The target is a DUF1365 domain-containing protein from Hyphomicrobiales: MSLAFSYVLAGKGWADCSIEVDGAEMLMQVSHLSDAFDDLVRAVLSALTHGTTETAVFNDEPGTYRWRLTPSGEFLNIKITTYDDPFAREKDPSGYLSFDADCRLRTFAGAVLSAGQQLLIAHGEEGYMKQWKYPFPTAPLAQLKQALREK

The starting design is a 65-residue minibinder: MSEETRKEMIEYIKLMRELYGLDYDAPPYEELSDEEVIEQLEEVVEKLKELKKTPNWEPLRLSRR

This is the structural model for those sequences.
């Protein structure tokens, strides 16, 4: 019944991301080759508000981490598959399932919102842009916050 | 392979070579077959994986990123 999520900027277009659920843990180094945190926030928001399976993509150098978020009522399954080939597709047999855990949907959504709030506190919107090279995801985080206030 | 995917692969290869200092004459990418582009991508991926295995390896954080 434990969940921890962290997303922190490491400078020069890199971020360190971690997730832990009930002792299962994964650590990721994330490159600004794509707007990774924005992608995850939007996926979580959609899973929360629409109840649909969603994906998000983080990039390393080399390789990718593909998130699959599968909501079911109050619960969420989180899978992360690691690919060495940056152009691998979901069906690619080279993928390695690096994380697979179940949690409460709203608990994970709250953890992602909290990580976004910590990023804003640490950097501000301008600082985030300078370090990450994409805009801070103000609008989707505001929408996520509102969705979590609703019953 | 689609033209867009070929272009994306070539751009990735060029970027990784620049970032990680794979300093040799650039091949004439527009003259490579699709299979040769994939072989170049695989070689770059393997070189980066080898770099990650070195003692005290950390991701390169070059100012040109």
């Amino acid at each position: 019944m434990s969940l921890a999520f962290s997303y922190v900027l490491a400078g020069k277009g890199w971020a360190d991301c971690s997730i832990e659920v009930d002792g299962a843990e994964m650590l990721m180094q994330v490159s600004h080759l794509s707007d990774a945190f924005d992608d995850l926030v939007r996926a979580v928001l959609s899973a929360l508000t629409h109840g649909t399976t969603e994906t998000a993509v983080f990039n390393d150098e080399p390789g990718t981490y593909r998130w699959r978020l599968t909501p079911s009522g109050e619960f969420l399954n989180i899978k992360i598959t690691t690919y060495d080939d940056p152009f691998a597709r979901e069906k690619d047999p080279s993928g390695y399932l690096s994380f697979d855990a179940d949690c409460r949907l709203r608990t994970f959504a709250g953890a992602v919102l909290s990580a976004g709030q910590q990023l804003l506190i640490a950097h501000g919107e301008e600082g985030y842009m300078k370090q990450w090279k994409y805009p801070f995801p103000t609008a989707p985080l505001a929408q996520l916050k509102q969705a979590l206030r609703e019953k | 392979m689609s033209e867009e995917t070929r272009k994306e692969m070539i751009e990735y290869i060029k970027l990784m070579r620049e970032l990680y200092g794979l300093d040799y004459d650039a091949p004439p990418y527009e003259e490579l077959s699709d299979e040769e582009v994939i072989e170049q991508l695989e070689e770059v991926v393997e070189k980066l994986k080898e770099l990650k295995k070195t003692p005290n390896w950390e991701p390169l954080r070059l100012s040109r990123r």

At the site, target loops present the nonpolar rings of P62, P86 and F87 alongside acidic D60, E61 and D84. Binder helices 1 and 2 cover these loops, while helix 3 reaches target W14 on a strand. All structures here are modeled, so every effect on binding is a prediction rather than a measurement.

What does V45→I in binder helix 2 do? Predicted affinity is higher. Isoleucine keeps valine's contacts with target P62 and D84 and also reaches D85, so its extra carbon probably improves the fit. Binder M16 also gains contact with target L33. This mutant becomes the baseline, the design on which further changes are made.

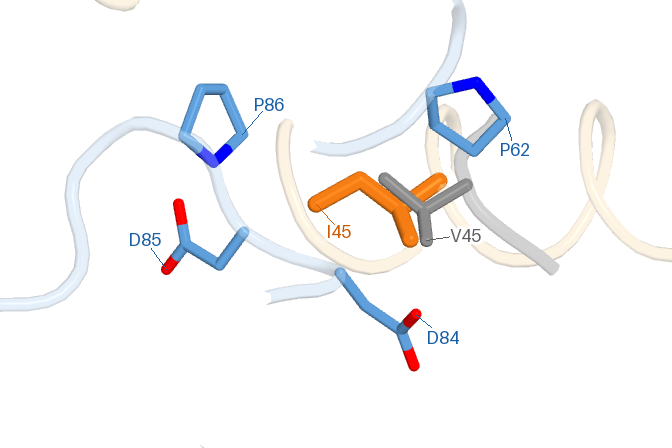
V45→I beside target P62, D84, D85 and P86, with the old side chain gray, the new one orange and target residues blue. These views use one predicted model apiece and draw its polar contacts as dashes; the discussion ignores those that don't recur across predictions.

What if we combine E8→M, L41→N, I45→Y and L60→W, spread over all three helices? The set is predicted to be severely damaging, and no reliable binding arrangement emerges. Binder E8 and L41 normally meet target F87, and L60 grazes target W14. A polar residue at 41 or crowding at 45 could be responsible, but the effects cannot be separated.

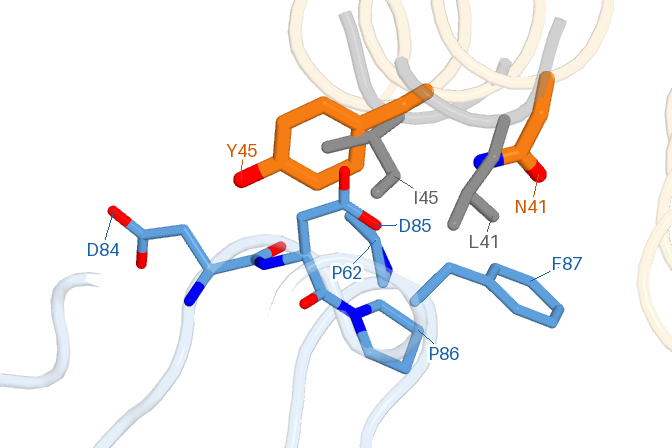
I45→Y and L41→N near target P62, D84, D85, P86 and F87.

How does L48→Y in helix 2 fare? Predicted affinity is far lower, and the binder cannot be placed with confidence. Leucine rests against target P62, where a large, rigid ring probably lacks room.

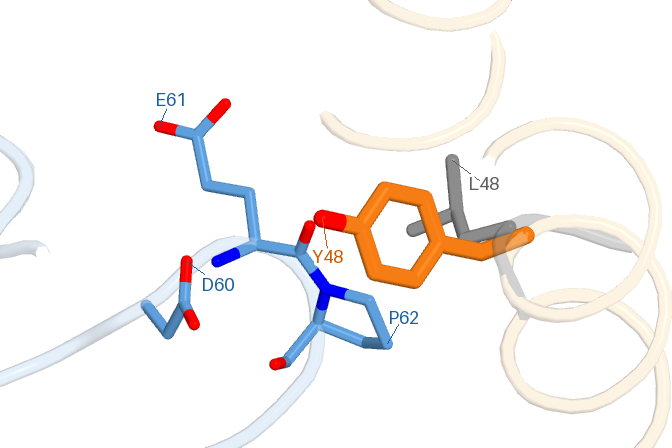
L48→Y overlaid on the baseline pose, with target D60, E61 and P62.

And M9→R in helix 1? It is predicted to be tolerated, with little difference either way. Arginine lies against target F87 as methionine does, presumably using the nonpolar stretch of its side chain. The baseline keeps M9.

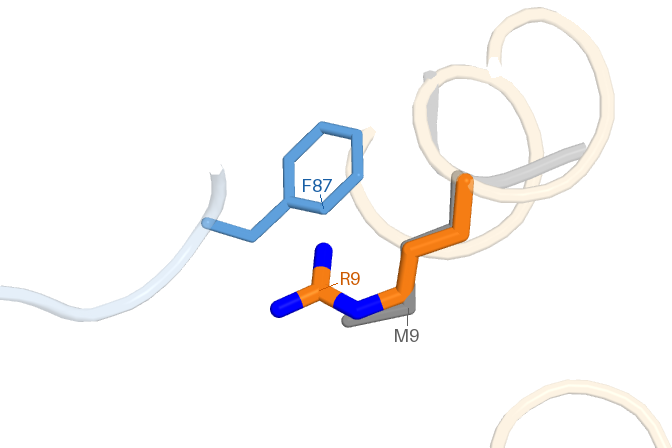
M9→R beside target F87.

What follows from K52→L in helix 2? The change is expected to reduce affinity. Lysine forms a salt bridge with target D60, whereas uncharged leucine only brushes P62. Some binder contacts with target D84, W14 and K12 also drop away, and a new bridge from binder E42 to target K91 apparently fails to compensate.

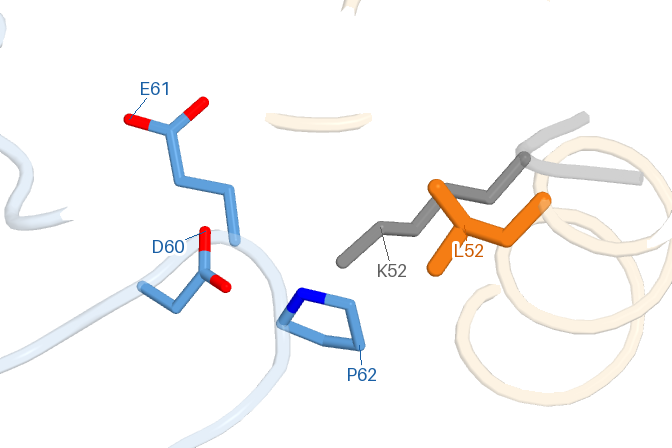
K52→L near target D60, E61 and P62.

What about Q40→H with I45→V, both in helix 2? Predicted affinity is lower. Neither residue at 40 engages the target steadily. Valine touches target P62 and P86 but gives up D84 and D85, and binder R65 loses target H32 and E61. The shorter side chain is a plausible cause, though H40 may contribute.

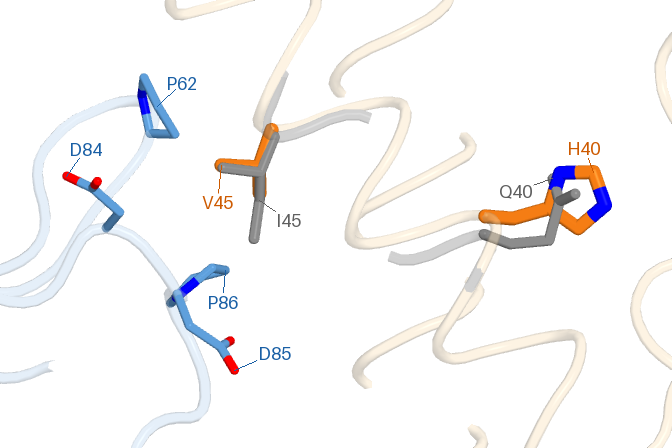
I45→V and Q40→H with target P62, D84, D85 and P86.

How does L41→W in helix 2 turn out? The swap is predicted to be damaging. Leucine contacts target F87, and tryptophan adds D85 and P86. However, binder Y12, I45 and R65 lose contact with target F87, D84 and H32, respectively. The big ring seems to gain its contacts at the expense of others.

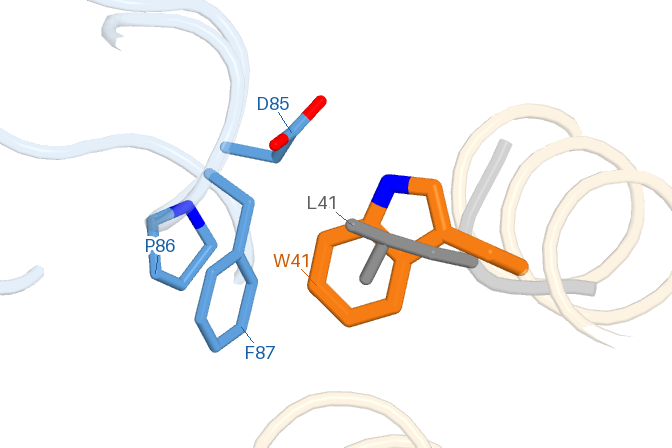
L41→W beside target D85, P86 and F87.

What happens when Y12→W in helix 1 joins L48→S in helix 2? The pair is expected to reduce affinity sharply, and it yields no dependable complex. In the baseline, Y12 covers target P86 and F87 while L48 covers target P62. Small, polar serine may leave that proline exposed, but neither change is tested alone.

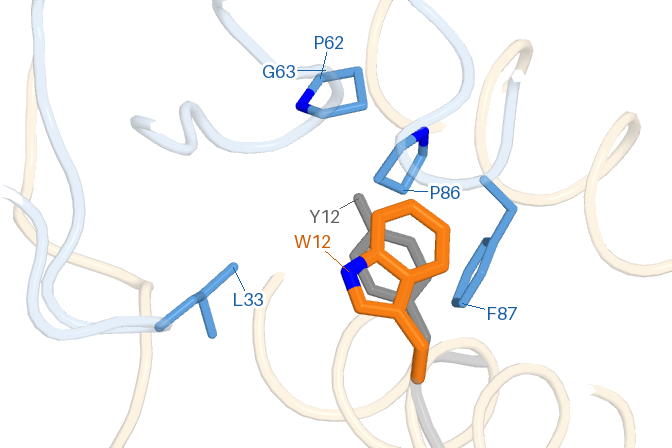
Y12→W overlaid on the baseline pose, with target L33, P62, G63, P86 and F87.

What do Y12→I and Y20→R in helix 1 do alongside I45→Q and L48→M? Predicted affinity is much lower, with the binder's placement left uncertain. Binder Y20 normally hydrogen-bonds to target E61, and the other three lie against the target's prolines. Reshaping so much of the contact surface probably spoils the fit, though no single change can be blamed.

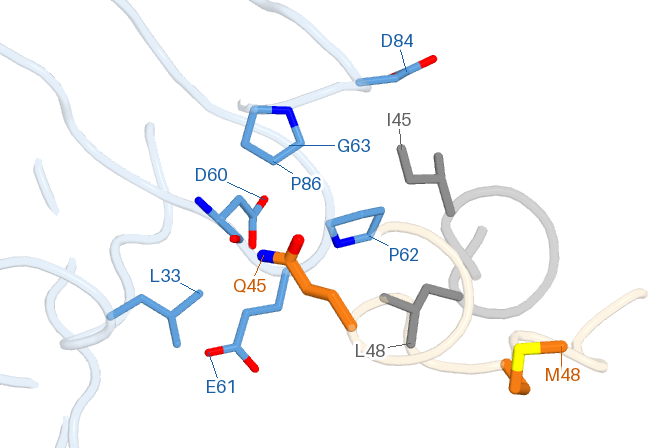
I45→Q and L48→M overlaid on the baseline pose, with target residues including P62, D84 and P86.

What does L41→A in helix 2 do? It is expected to reduce affinity. Alanine no longer reaches target F87, the binder shifts, and its E8 also leaves that ring. Although some contacts form elsewhere, leucine appears better sized here than either alanine or tryptophan.

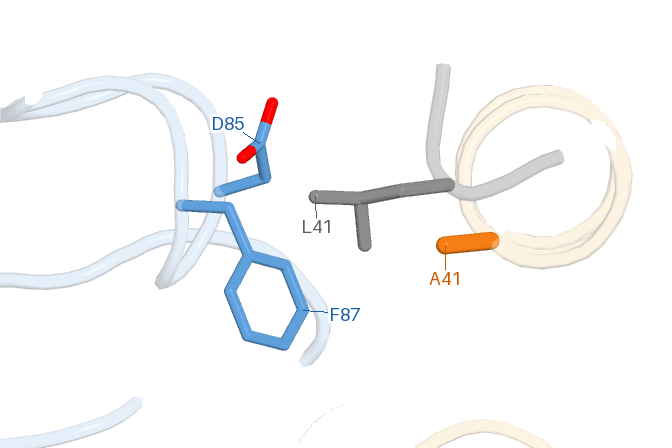
L41→A near target D85 and F87.

What happens with L15→N in helix 1? Predicted affinity is lower. Leucine only skims target L33, and asparagine makes no lasting contact, so the contacts explain little. Asparagine's poor fit to helices may matter.

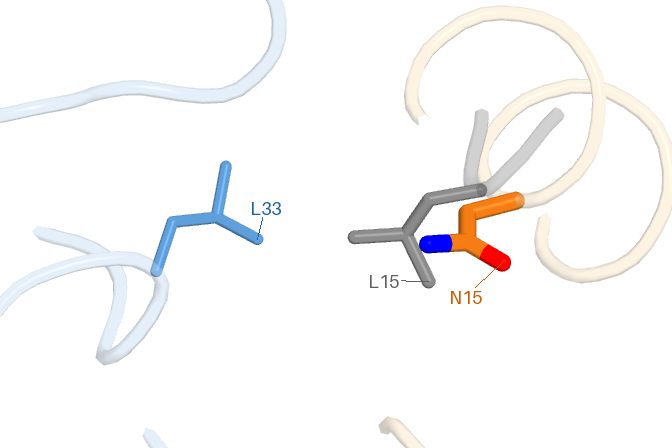
L15→N near target L33.

How about E43→L in helix 2 with E58→D in helix 3? Together they are expected to enhance affinity. Neither position holds a steady target contact before or after, so the effect is presumably indirect and cannot be assigned to either. Binder L60 settles against target K12 and W14, with a backbone hydrogen bond to K12, while binder R61 lets go of K12. Both changes enter the baseline.

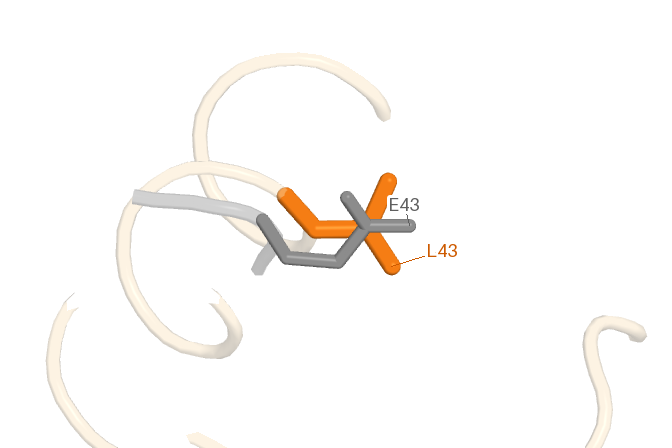
E43→L, with no target residue close enough to be drawn.

What comes of M16→Y in helix 1? It is predicted to be highly damaging, leaving no trustworthy bound structure. Flexible methionine lies along target E61, in a space that may be too tight for a stiff aromatic ring.

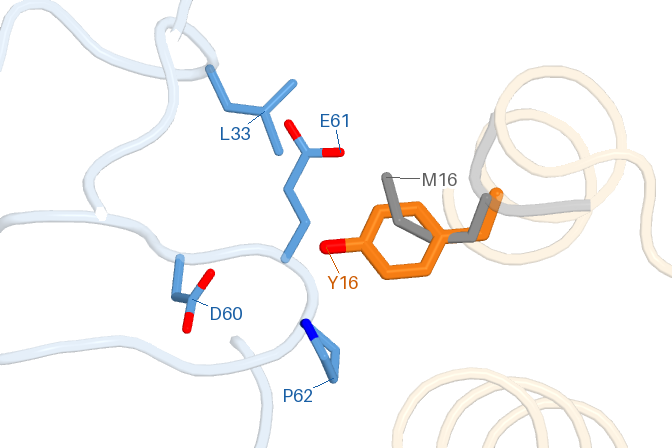
M16→Y near target L33, D60, E61 and P62.

What if I45→V is paired with P59→A in helix 3? Predicted affinity is about the same. Valine keeps target P62 and D84 but loses D85, and alanine gives up proline's contacts with target W14 and Q29. Helix 3 trades partners: L60 releases target K12 and W14, while W57 and D58 hydrogen-bond to target Q29, and the R61 backbone to target W14. These gains may offset the losses. The baseline stays as it is.

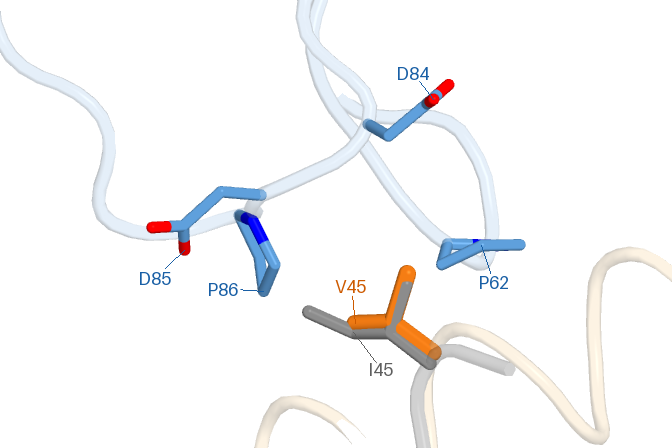
I45→V beside target P62, D84, D85 and P86.

What do T5→E and M9→R in helix 1, D25→G in a loop and P59→A do together? The combination is predicted to be advantageous. Glutamate forms a salt bridge with target R89, where threonine has no regular partner. Binder R9 stays against target F87, position 25 makes no steady contact, and helix 3 trades partners as in the previous mutant. The new bridge is a plausible source of the gain, but no mutant isolates it. All four changes join the baseline.

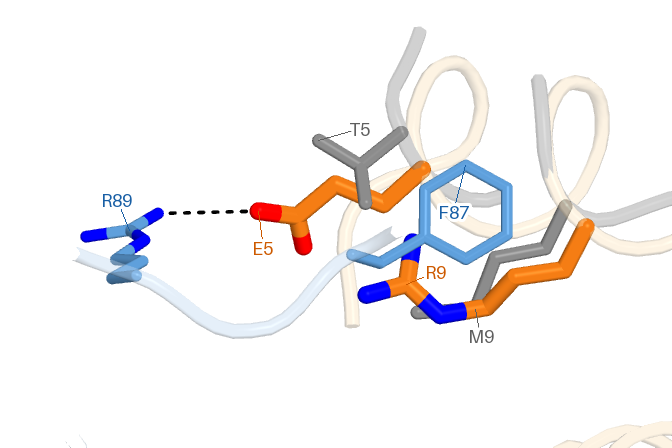
M9→R and T5→E beside target F87 and R89.

What if we revert E5→T, R9→M and I45→V while adding Y12→W? Predicted affinity is lower. The bridge to target R89 disappears, valine loses target D85 and P86, and methionine still meets target F87. Tryptophan retains tyrosine's contacts and adds target P62, and binder R65 gains a hydrogen bond to the backbone of target K12. The losses seem to outweigh these gains, though each change's share is unknown.

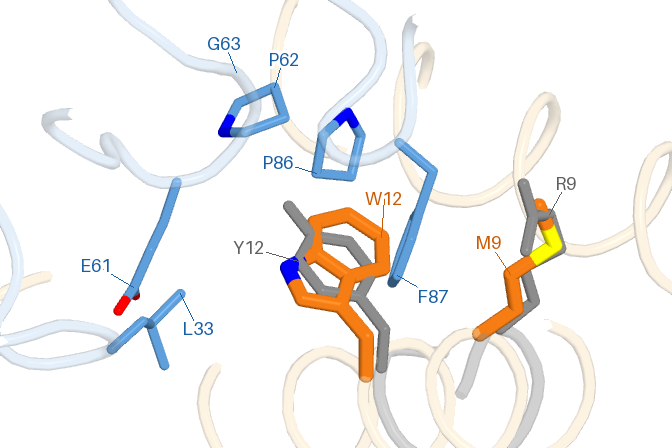
Y12→W and R9→M with target residues including P62, P86 and F87.

The best design overall carries T5→E, M9→R, D25→G, E43→L, V45→I, E58→D and P59→A. Its interface is modeled with confidence, and its predicted affinity is far higher than that of the starting design.

Its sequence is: MSEEERKERIEYIKLMRELYGLDYGAPPYEELSDEEVIEQLELVIEKLKELKKTPNWDALRLSRR

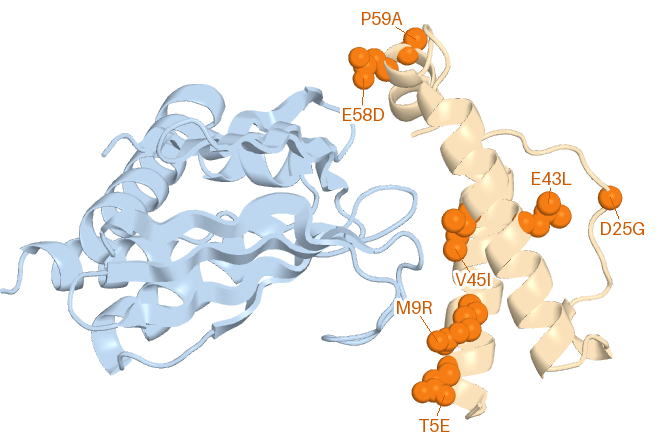
The final complex, with the target pale blue, the binder pale orange and side chains that differ from the start as orange spheres.

So what does this target want from a binder? The predictions favor a closely fitted, largely nonpolar surface over target P62, P86 and F87, with an aromatic ring at binder position 12, leucines at 41 and 48, and isoleucine at 45. Position 9 accepts either methionine or arginine. Against target E61, the best design keeps flexible M16 and hydrogen-bonding Y20.

Around that core, the models favor complementary charges: binder E5 with target R89, and binder K49, K52, R61 and R65 with target D84, D60, D16 and E61, respectively. In helix 3, W57 and D58 hydrogen-bond to target Q29, while R61 and L62 cover target W14. Among the salt bridges, only the one from K52 is tested by a single change.

The predictions argue against tyrosine at binder positions 16 or 48, a much larger or smaller residue at 41, asparagine at 15, and giving up the positive charge at 52.